# Side-chain swaps in a nanobody against tubulin-specific chaperone A

The target is tubulin-specific chaperone A from *Schizosaccharomyces pombe*: MSNTVRSLVIKTNVVKRIIKDVELAHIDINEAEKRVQSKIDNGEDSAEIEHQKFVLKKHLEALPDALVRLRNATNDLESISSDSAYEGTPELEQANEYLEKAKEVIEKEQTNFPTNGYH

The starting binder is a nanobody (VHH): EVQLVESGGGLVKPGGSLRLSCAASGFTSNLLAMAWFRQAPGKEREFVSAIILGVLTFYVDSVKGRFTISRDNAKNSLYLQMNSLRAEDTAVYYCAANKSVRVGAGVIKYWGQGTLVTVSS

Co-folded model of the target and the binder:
């Protein structure tokens, strides 16, 4: 019996980790953005400003991959969570909590970047 | 401070093309993102396209493959090439800019006055 909920716990933890990765990516973006703006305001060397813009770009480019991973992990968790064998378990309650948190993360991304496509 | 002035709007038949321009003036060196939004009558202003850090481009799904955003840093200008225009593209188009890399309408700091694009038979 406990082995049947193990997969639910593992997949919930995958979603939880990716949510953290998205959060950390936004922290990195905010910090890199502040550095770029500060160096522009201080009139620092153009090569240094372009380097910091490149760093900021790399942090931005991490978001699409993390969001694809979040969507895939969320779909995977949602799929196994429909099994009635899990009804009434604390493991299902936690899975549903992280499914909702993942939905909120995906929706919040739309307020920053209304589309998720880079070309 | 920062001023954005759009031009290039007009009347065009379905399937036609237009090129919108946005001239940026003032202290523009810290504009990390520029974007185009549009507002059709009776609707909220919606995102169309953005260019971030001069290289990363974004498009709303309905314009992908038809519209191309570009930025000329030497001229402090933003462009939107609009091809294969449709009636649903009819709107006032706004140039937008931000000191942040974020481009949601609620976080945009600088807006232009808008240029009208009408796509009609």
């Amino acid at each position: 019996m406990s082995n049947t909920v193990r997969s639910l716990v593992i997949k919930t933890n995958v979603v939880k980790r990716i949510i953290k990765d998205v959060e950390l990516a936004h922290i990195d973006i905010n910090e890199a953005e502040k550095r770029v703006q500060s160096k522009i305001d201080n009139g620092e060397d153009s090569a240094e400003i372009e380097h910091q813009k490149f760093v900021l770009k790399k942090h931005l480019e991490a978001l699409p991959d993390a969001l694809v991973r979040l969507r895939n992990a969320t779909n995977d968790l949602e799929s196994i969570s429909s099994d009635s064998a899990y009804e009434g378990t604390p493991e299902l309650e936690q899975a549903n909590e992280y499914l909702e948190k993942a939905k909120e993360v995906i929706e919040k991304e739309q307020t920053n970047f209304p589309t998720n496509g880079y070309h | 401070e920062v001023q954005l002035v759009e031009s290039g709007g007009g009347l065009v038949k379905p399937g036609g093309s237009l090129r919108l321009s946005c001239a940026a003036s003032g202290f523009t060196s810290n504009l990390l993102a520029m974007a185009w939004f549009r507002q059709a009558p009776g609707k909220e202003r919606e995102f169309v396209s953005a260019i971030i850090l001069g290289v990363l481009t974004f498009y709303v799904d309905s314009v992908k493959g038809r519209f191309t955003i570009s930025r000329d840093n030497a001229k402090n200008s933003l462009y939107l090439q609009m091809n294969s225009l449709r009636a649903e593209d009819t709107a006032v188009y706004y140039c937008a800019a931000n000191k942040s890399v974020r481009v949601g309408a609620g976080v945009i700091k600088y807006w232009g006055q808008g240029t009208l694009v009408t796509v009609s038979s």

The site combines a helical surface, with contacts between target His26 and Glu61, and the target's C-terminal tail, from about Asn112 onward. The nanobody's CDR1 loop sits by target Gln37 and Ile40. CDR2 lays hydrophobic side chains against target Lys53, Leu56, Lys57 and Leu60 and, with nearby framework residues, also meets the tail. CDR3 spans both regions, hydrogen bonding to target Glu33 on one side and Asn112 on the other.

Every structure and every judgment of binding here is computed rather than measured. Residues are numbered sequentially along each chain, not by an antibody scheme. All swaps are in the binder, and each variant is built on and compared with the running best.

## Variant 1: Asn30→Ser and Phe58→Tyr

Together, Asn30→Ser and Phe58→Tyr are predicted to boost binding slightly. In CDR1, serine gives up asparagine's contact with target Ile40 but keeps the hydrogen bond to target Gln37, which uses the binder's backbone. In CDR2, phenylalanine rests against target Thr115 and Tyr118, whereas tyrosine only brushes Thr115.

These lost contacts do not explain the gain, and neither swap can be credited alone. Both enter the running best.

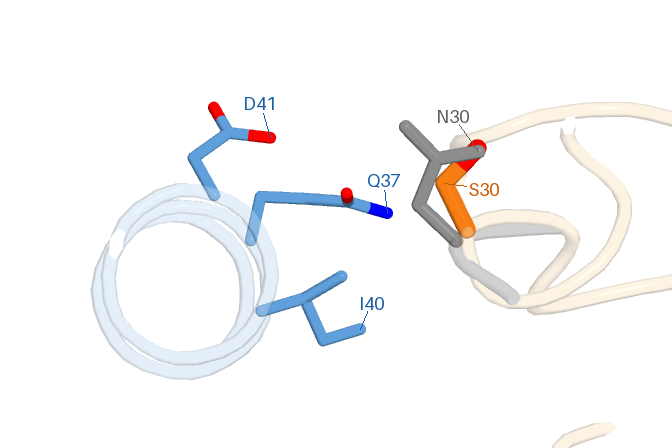
Asn30→Ser beside target Gln37, Ile40 and Asp41, with the old side chain in gray, the new one in orange and target residues in blue. Throughout, dashed lines are the polar contacts of just the one model drawn; the description keeps to bonds found in a majority of the models.

## Variant 2: Asn98→Ser, Val107→Gln and Lys109→Gln

Predicted affinity holds about level with Asn98→Ser, Val107→Gln and Lys109→Gln, all in CDR3. Binder positions 98 and 109 have no lasting contact with the target before or after, and Gln107 loses valine's faint touch on target Thr111 and Asn112.

Elsewhere, binder Asp61 and Lys64 gain hydrogen bonds to target Asn116, while some packing is lost, including that of binder Ile52 against target Phe113. The changes may offset one another. The running best stands.

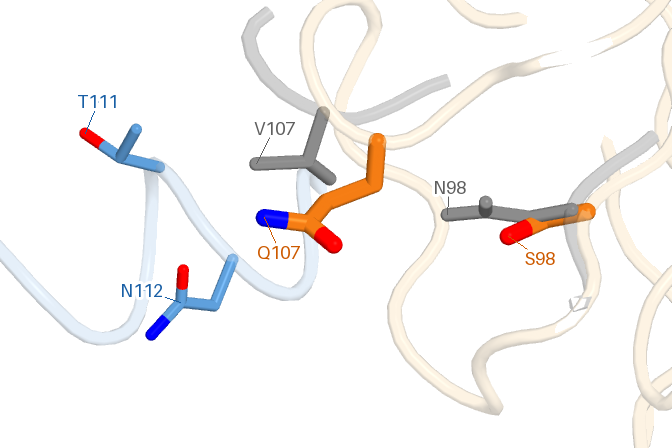
Val107→Gln and Asn98→Ser, shown with target Thr111 and Asn112.

## Variant 3: Ile52→Tyr, Arg102→Leu and Val107→His

The variant carrying Ile52→Tyr, Arg102→Leu and Val107→His is predicted to bind more weakly. Arg102 in CDR3 hydrogen bonds to target His26 and Asn30 and forms a salt bridge with target Glu33. Leucine keeps the packing against target Asn112 and Phe113 but has no polar group to make those bonds. Tyr52 in CDR2 still meets target Phe113, and binder His107 adds a hydrogen bond to target Asn112.

Losing arginine's polar contacts is a plausible cause, although extra bulk at binder position 52 could also matter. None of the swaps is kept.

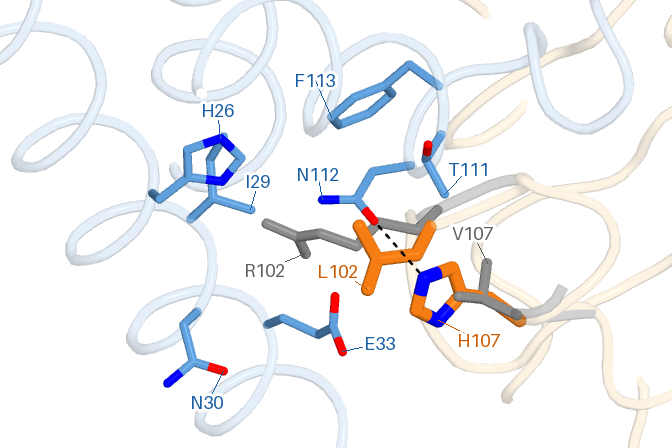
Arg102→Leu and Val107→His with target residues including His26, Asn30, Glu33, Asn112 and Phe113.

## Variant 4: Ser29→Ile, Tyr59→Gln and Val107→Thr

Ser29→Ile, Tyr59→Gln and Val107→Thr leave predicted binding about the same. In CDR2, Gln59 exchanges tyrosine's marginal contact with target Thr115 for a hydrogen bond to target His119, which binder Thr57 now also engages. Binder positions 29 and 107 remain at the fringe of the interface.

Hydrogen bonds to the last residue of a chain may be worth little, since chain ends tend to be mobile and well solvated. The running best is unchanged.

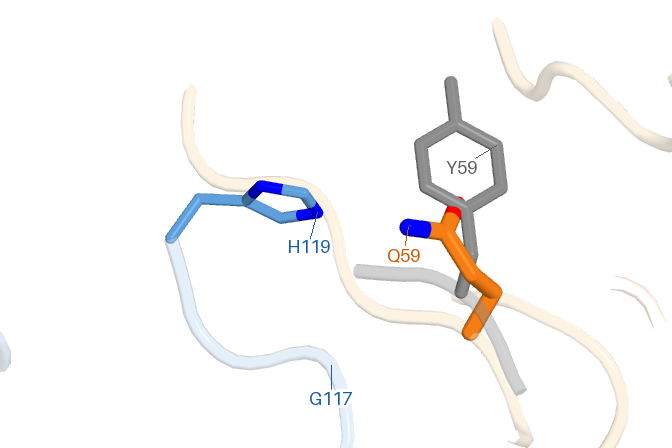
Tyr59→Gln near target Gly117 and His119.

## Variant 5: Ser30→Asn and Val107→Glu

With Ser30→Asn and Val107→Glu, predicted affinity scarcely moves. Restoring asparagine in CDR1 recovers the contact with target Ile40 and retains the backbone bond to target Gln37. Binder Glu107 only grazes target Asn112.

Along the tail, hydrogen bonds form to target Asn116 and Gly117, but binder Val103 loses its backbone pairing with target Asn112. The exchange brings no apparent advantage, and neither swap is carried forward.

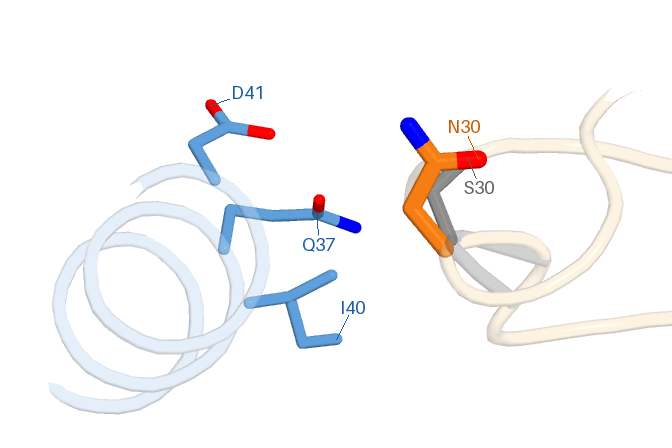
Ser30→Asn alongside target Gln37, Ile40 and Asp41.

## Variant 6: Leu56→Ile and Val107→Gln

Combining Leu56→Ile with Val107→Gln is predicted to make little difference to binding. The binder's Leu56, in CDR2, lies across target Lys57, Leu60 and Glu61. Isoleucine, which branches closer to the backbone, retains only Leu60.

Binder Gln107 now hydrogen bonds to target Asn112. The same residue makes no such bond in variant 2, so this contact seems to depend on its surroundings. Both swaps are set aside.

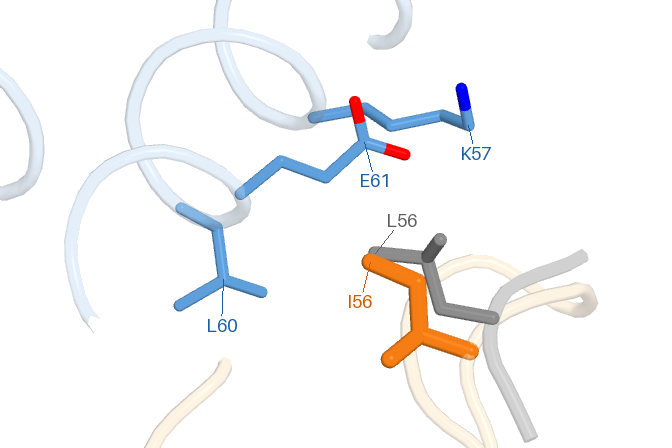
Leu56→Ile against target Lys57, Leu60 and Glu61.

## Variant 7: Ser29→Lys, Arg102→Tyr and Ile108→Met

Predicted affinity rises slightly with Ser29→Lys, Arg102→Tyr and Ile108→Met. Binder Tyr102 gives up arginine's links to target Asn30 and Glu33 but preserves the hydrogen bond to target His26. It also settles against target His26 and Ile29 while still meeting Asn112 and Phe113. An aromatic ring tipped with a hydroxyl plausibly suits this partly polar, partly hydrophobic patch.

Binder Lys29, like serine, only skims target Ile40, and binder position 108 stays out of steady contact. Tyrosine is the likeliest contributor, but this variant does not isolate it. All three swaps join the running best.

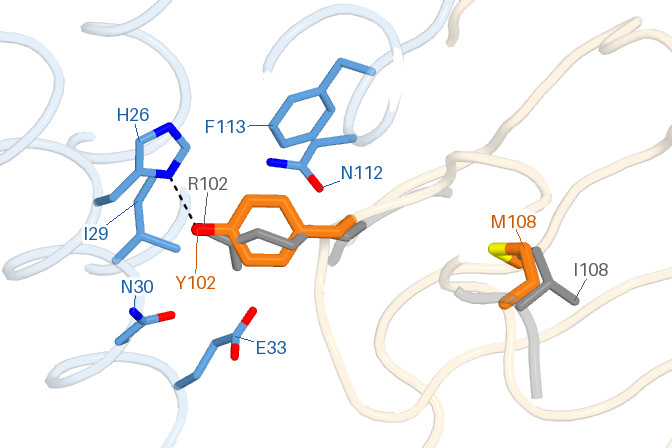
Arg102→Tyr and Ile108→Met with target His26, Ile29, Asn30, Glu33, Asn112 and Phe113.

## Variant 8: Leu56→Ile

On its own, Leu56→Ile leaves predicted affinity essentially unchanged. Leucine's packing against target Lys57 and Leu60 fades to a light touch, while binder framework residues Phe37 and Glu46 pick up target Tyr118 and His119, respectively. Either close packing here is dispensable or the tail contacts compensate. The running best keeps leucine.

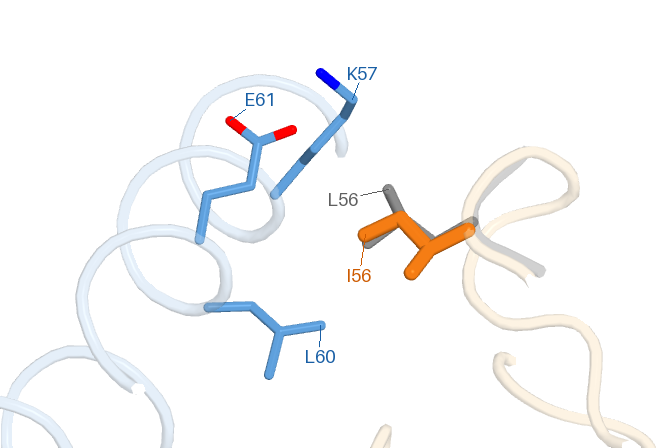
Leu56→Ile next to target Lys57, Leu60 and Glu61.

## Variant 9: Leu32→Ile, Val101→Trp and Tyr102→Arg

A nanobody with Leu32→Ile, Val101→Trp and Tyr102→Arg is predicted to bind about as tightly as the running best. In CDR3, Val101 contacts target Leu56 and Leu60. The much larger tryptophan leaves target Leu56, keeps Leu60 and reaches His26, Ile29 and Leu63, with its backbone bond to target Glu33 intact.

Next to it, binder Arg102 bonds to target Asn30 but lacks tyrosine's contacts with target His26, Ile29 and Phe113. Tryptophan may therefore mostly take over surface that tyrosine already covers. Position 32 in CDR1 is loosely engaged either way. No swap is retained.

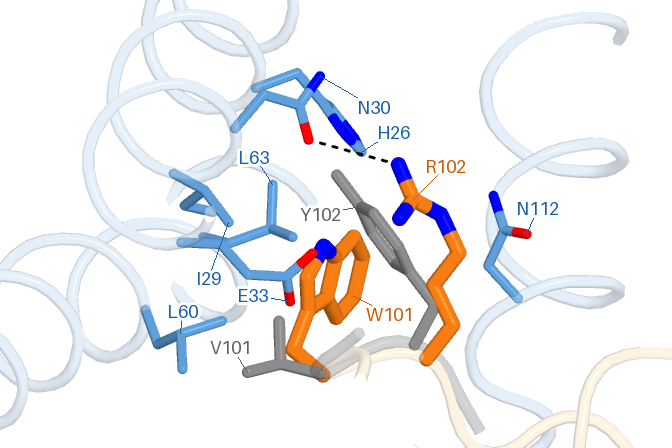
Val101→Trp and Tyr102→Arg among target His26, Ile29, Asn30, Glu33, Leu60, Leu63 and Asn112.

## Variant 10: Val107→Asn

The single swap Val107→Asn is predicted to boost binding. Valine sits at the edge of target Asn112, and asparagine makes similarly faint contact with target Thr111 and Asn112. Farther away, binder Tyr58 closes onto target Thr115, and binder Asp61 hydrogen bonds to target Asn116.

The gain belongs to this swap, but its direct contacts do not explain it. An indirect effect on CDR3 shape or the seating of the tail is possible, although the Asp61 bond also appears in variants 2 and 6 without a net benefit. This variant becomes the running best.

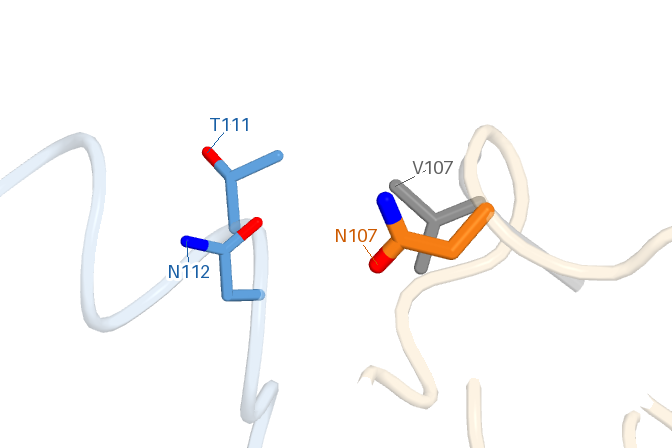
Val107→Asn beside target Thr111 and Asn112.

## Variant 11: Leu56→Ile and Tyr102→Arg

Little changes in predicted affinity when Leu56→Ile is paired with Tyr102→Arg. Arginine recovers the hydrogen bond to target Asn30 and the salt bridge to target Glu33, at the cost of the ring's packing against target His26 and Ile29. Binder Ile56 holds target Leu60 but releases Lys57.

Arginine and tyrosine thus appear to be nearly equivalent ways of occupying this patch, one more polar and the other more reliant on packing. The running best stays as it is.

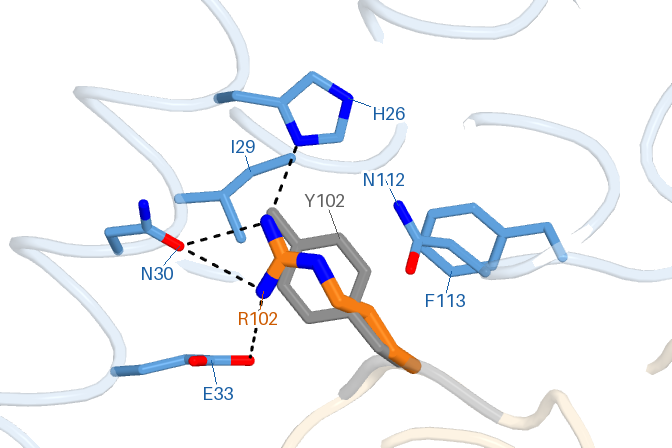
Tyr102→Arg facing target His26, Ile29, Asn30, Glu33, Asn112 and Phe113.

## Variant 12: Leu56→Ile, Tyr102→Arg and Lys109→Gln

Leu56→Ile, Tyr102→Arg and Lys109→Gln together have no clear effect on predicted binding. Arginine makes the same trade as in variant 11, and binder Ile56 only brushes target Lys57 and Leu60. Binder position 109 has no stable partner on the target as either lysine or glutamine, suggesting, as variant 2 does, that its charge matters little. These swaps are not adopted.

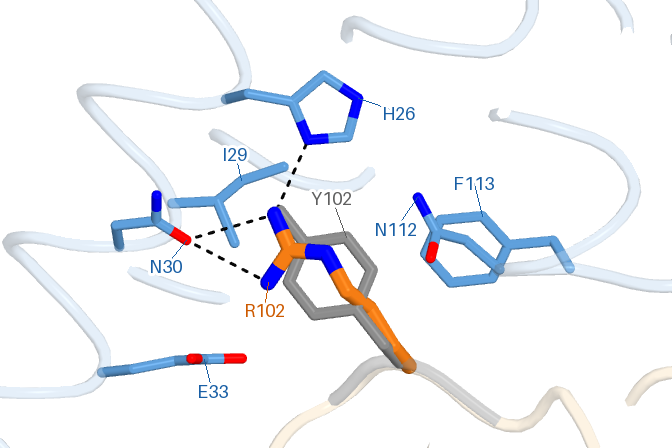
Tyr102→Arg in the setting of target His26, Ile29, Asn30, Glu33, Asn112 and Phe113.

## Variant 13: Ile52→Leu

Predicted affinity falls with Ile52→Leu. Isoleucine in CDR2 rests against target Phe113, whereas leucine contacts target Leu60 instead. Binder Val103 also loses Phe113, and binder Leu53 and Tyr58 lose target Lys53 and Thr115, respectively. New contacts with target Val36, Tyr118 and His119 evidently do not compensate.

The two side chains are isomers of similar hydrophobicity, so shape is the likely cause. Isoleucine's branching may help seat target Phe113 between CDR2 and CDR3. The running best retains Ile52.

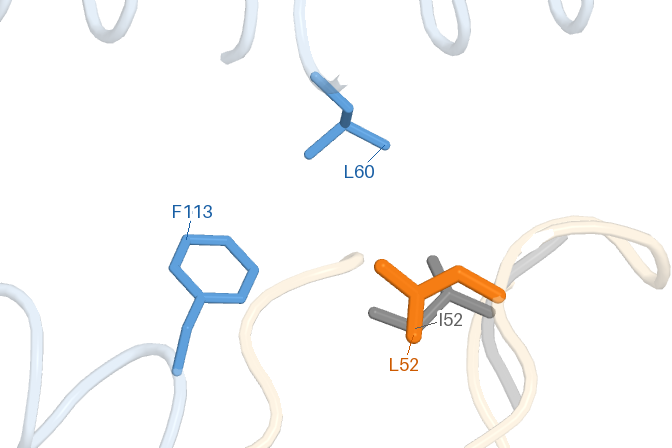
Ile52→Leu with target Leu60 and Phe113.

## Variant 14: Thr57→Ser and Lys99→Gln

Thr57→Ser and Lys99→Gln are predicted to diminish binding slightly. Position 57 in CDR2 has no persistent target contact in either form, and position 99 in CDR3 keeps its backbone bond to target Gln37.

The differences lie elsewhere. Binder Val101 and Asp61 lose their hydrogen bonds to target Glu33 and Asn116, respectively, which may outweigh gains such as a salt bridge from binder Lys29 to target Asp41. The effects of the two swaps cannot be separated, and neither is kept.

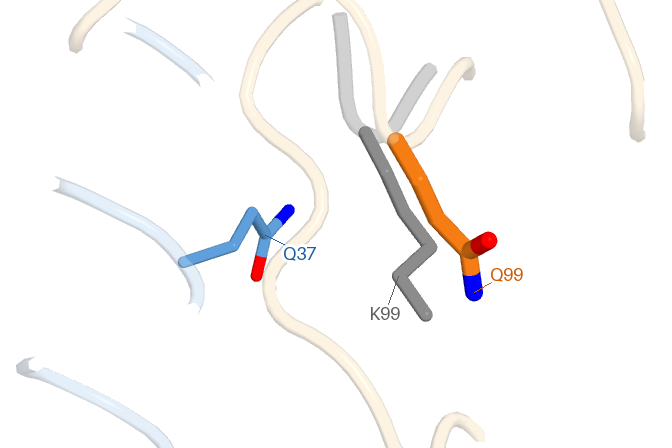
Lys99→Gln beside target Gln37.

## What the target asks of a binder

The best design overall is variant 10: EVQLVESGGGLVKPGGSLRLSCAASGFTKSLLAMAWFRQAPGKEREFVSAIILGVLTYYVDSVKGRFTISRDNAKNSLYLQMNSLRAEDTAVYYCAANKSVYVGAGNMKYWGQGTLVTVSS

It carries Ser29→Lys, Asn30→Ser, Phe58→Tyr, Arg102→Tyr, Val107→Asn and Ile108→Met. It is predicted to bind far more tightly than the start, and its interface is modelled with confidence.

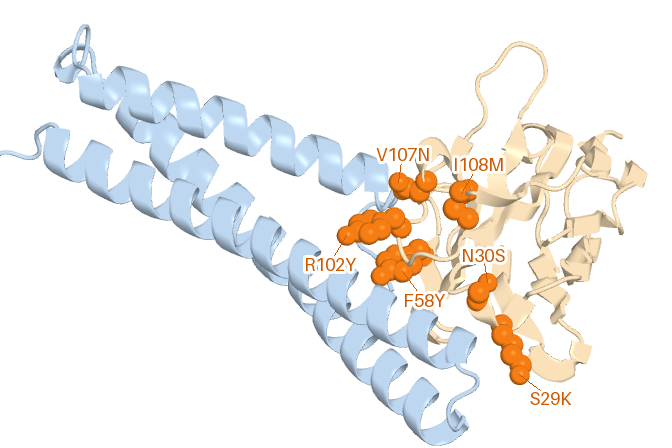
The whole final complex, with the target in pale blue, the binder in pale orange and side chains that differ from the start as orange spheres.

The predictions favor a binder that holds the helices and the tail together. CDR3 is central: its Ser100 and the backbone of Val101 bond to target Glu33, while its Val103 and Gly104 pair with the backbone of target Asn112. Binder position 102 is best served by a large side chain that both packs and hydrogen bonds, with tyrosine and arginine nearly interchangeable. Asparagine is favored over valine at binder position 107 despite little direct contact.

In CDR2, the favored arrangement places Ile52 against target Phe113, with hydrophobic residues at binder positions 53, 55 and 56 along the helix bearing target Lys57 and Leu60. Either leucine or isoleucine serves at position 56. Binder Phe47, Tyr58 and Asp61 meet the tail, and the backbones of binder positions 30 and 99 hold target Gln37.

The predictions argue against leucine at binder position 52. Less certainly, because the swaps come in groups, they disfavor tyrosine there, a purely hydrophobic residue at binder position 102, and the pairing of Thr57→Ser with Lys99→Gln. Extra bonds to the tip of the tail bring no clear predicted gain, so preserving the fit around target Phe113 appears to matter more.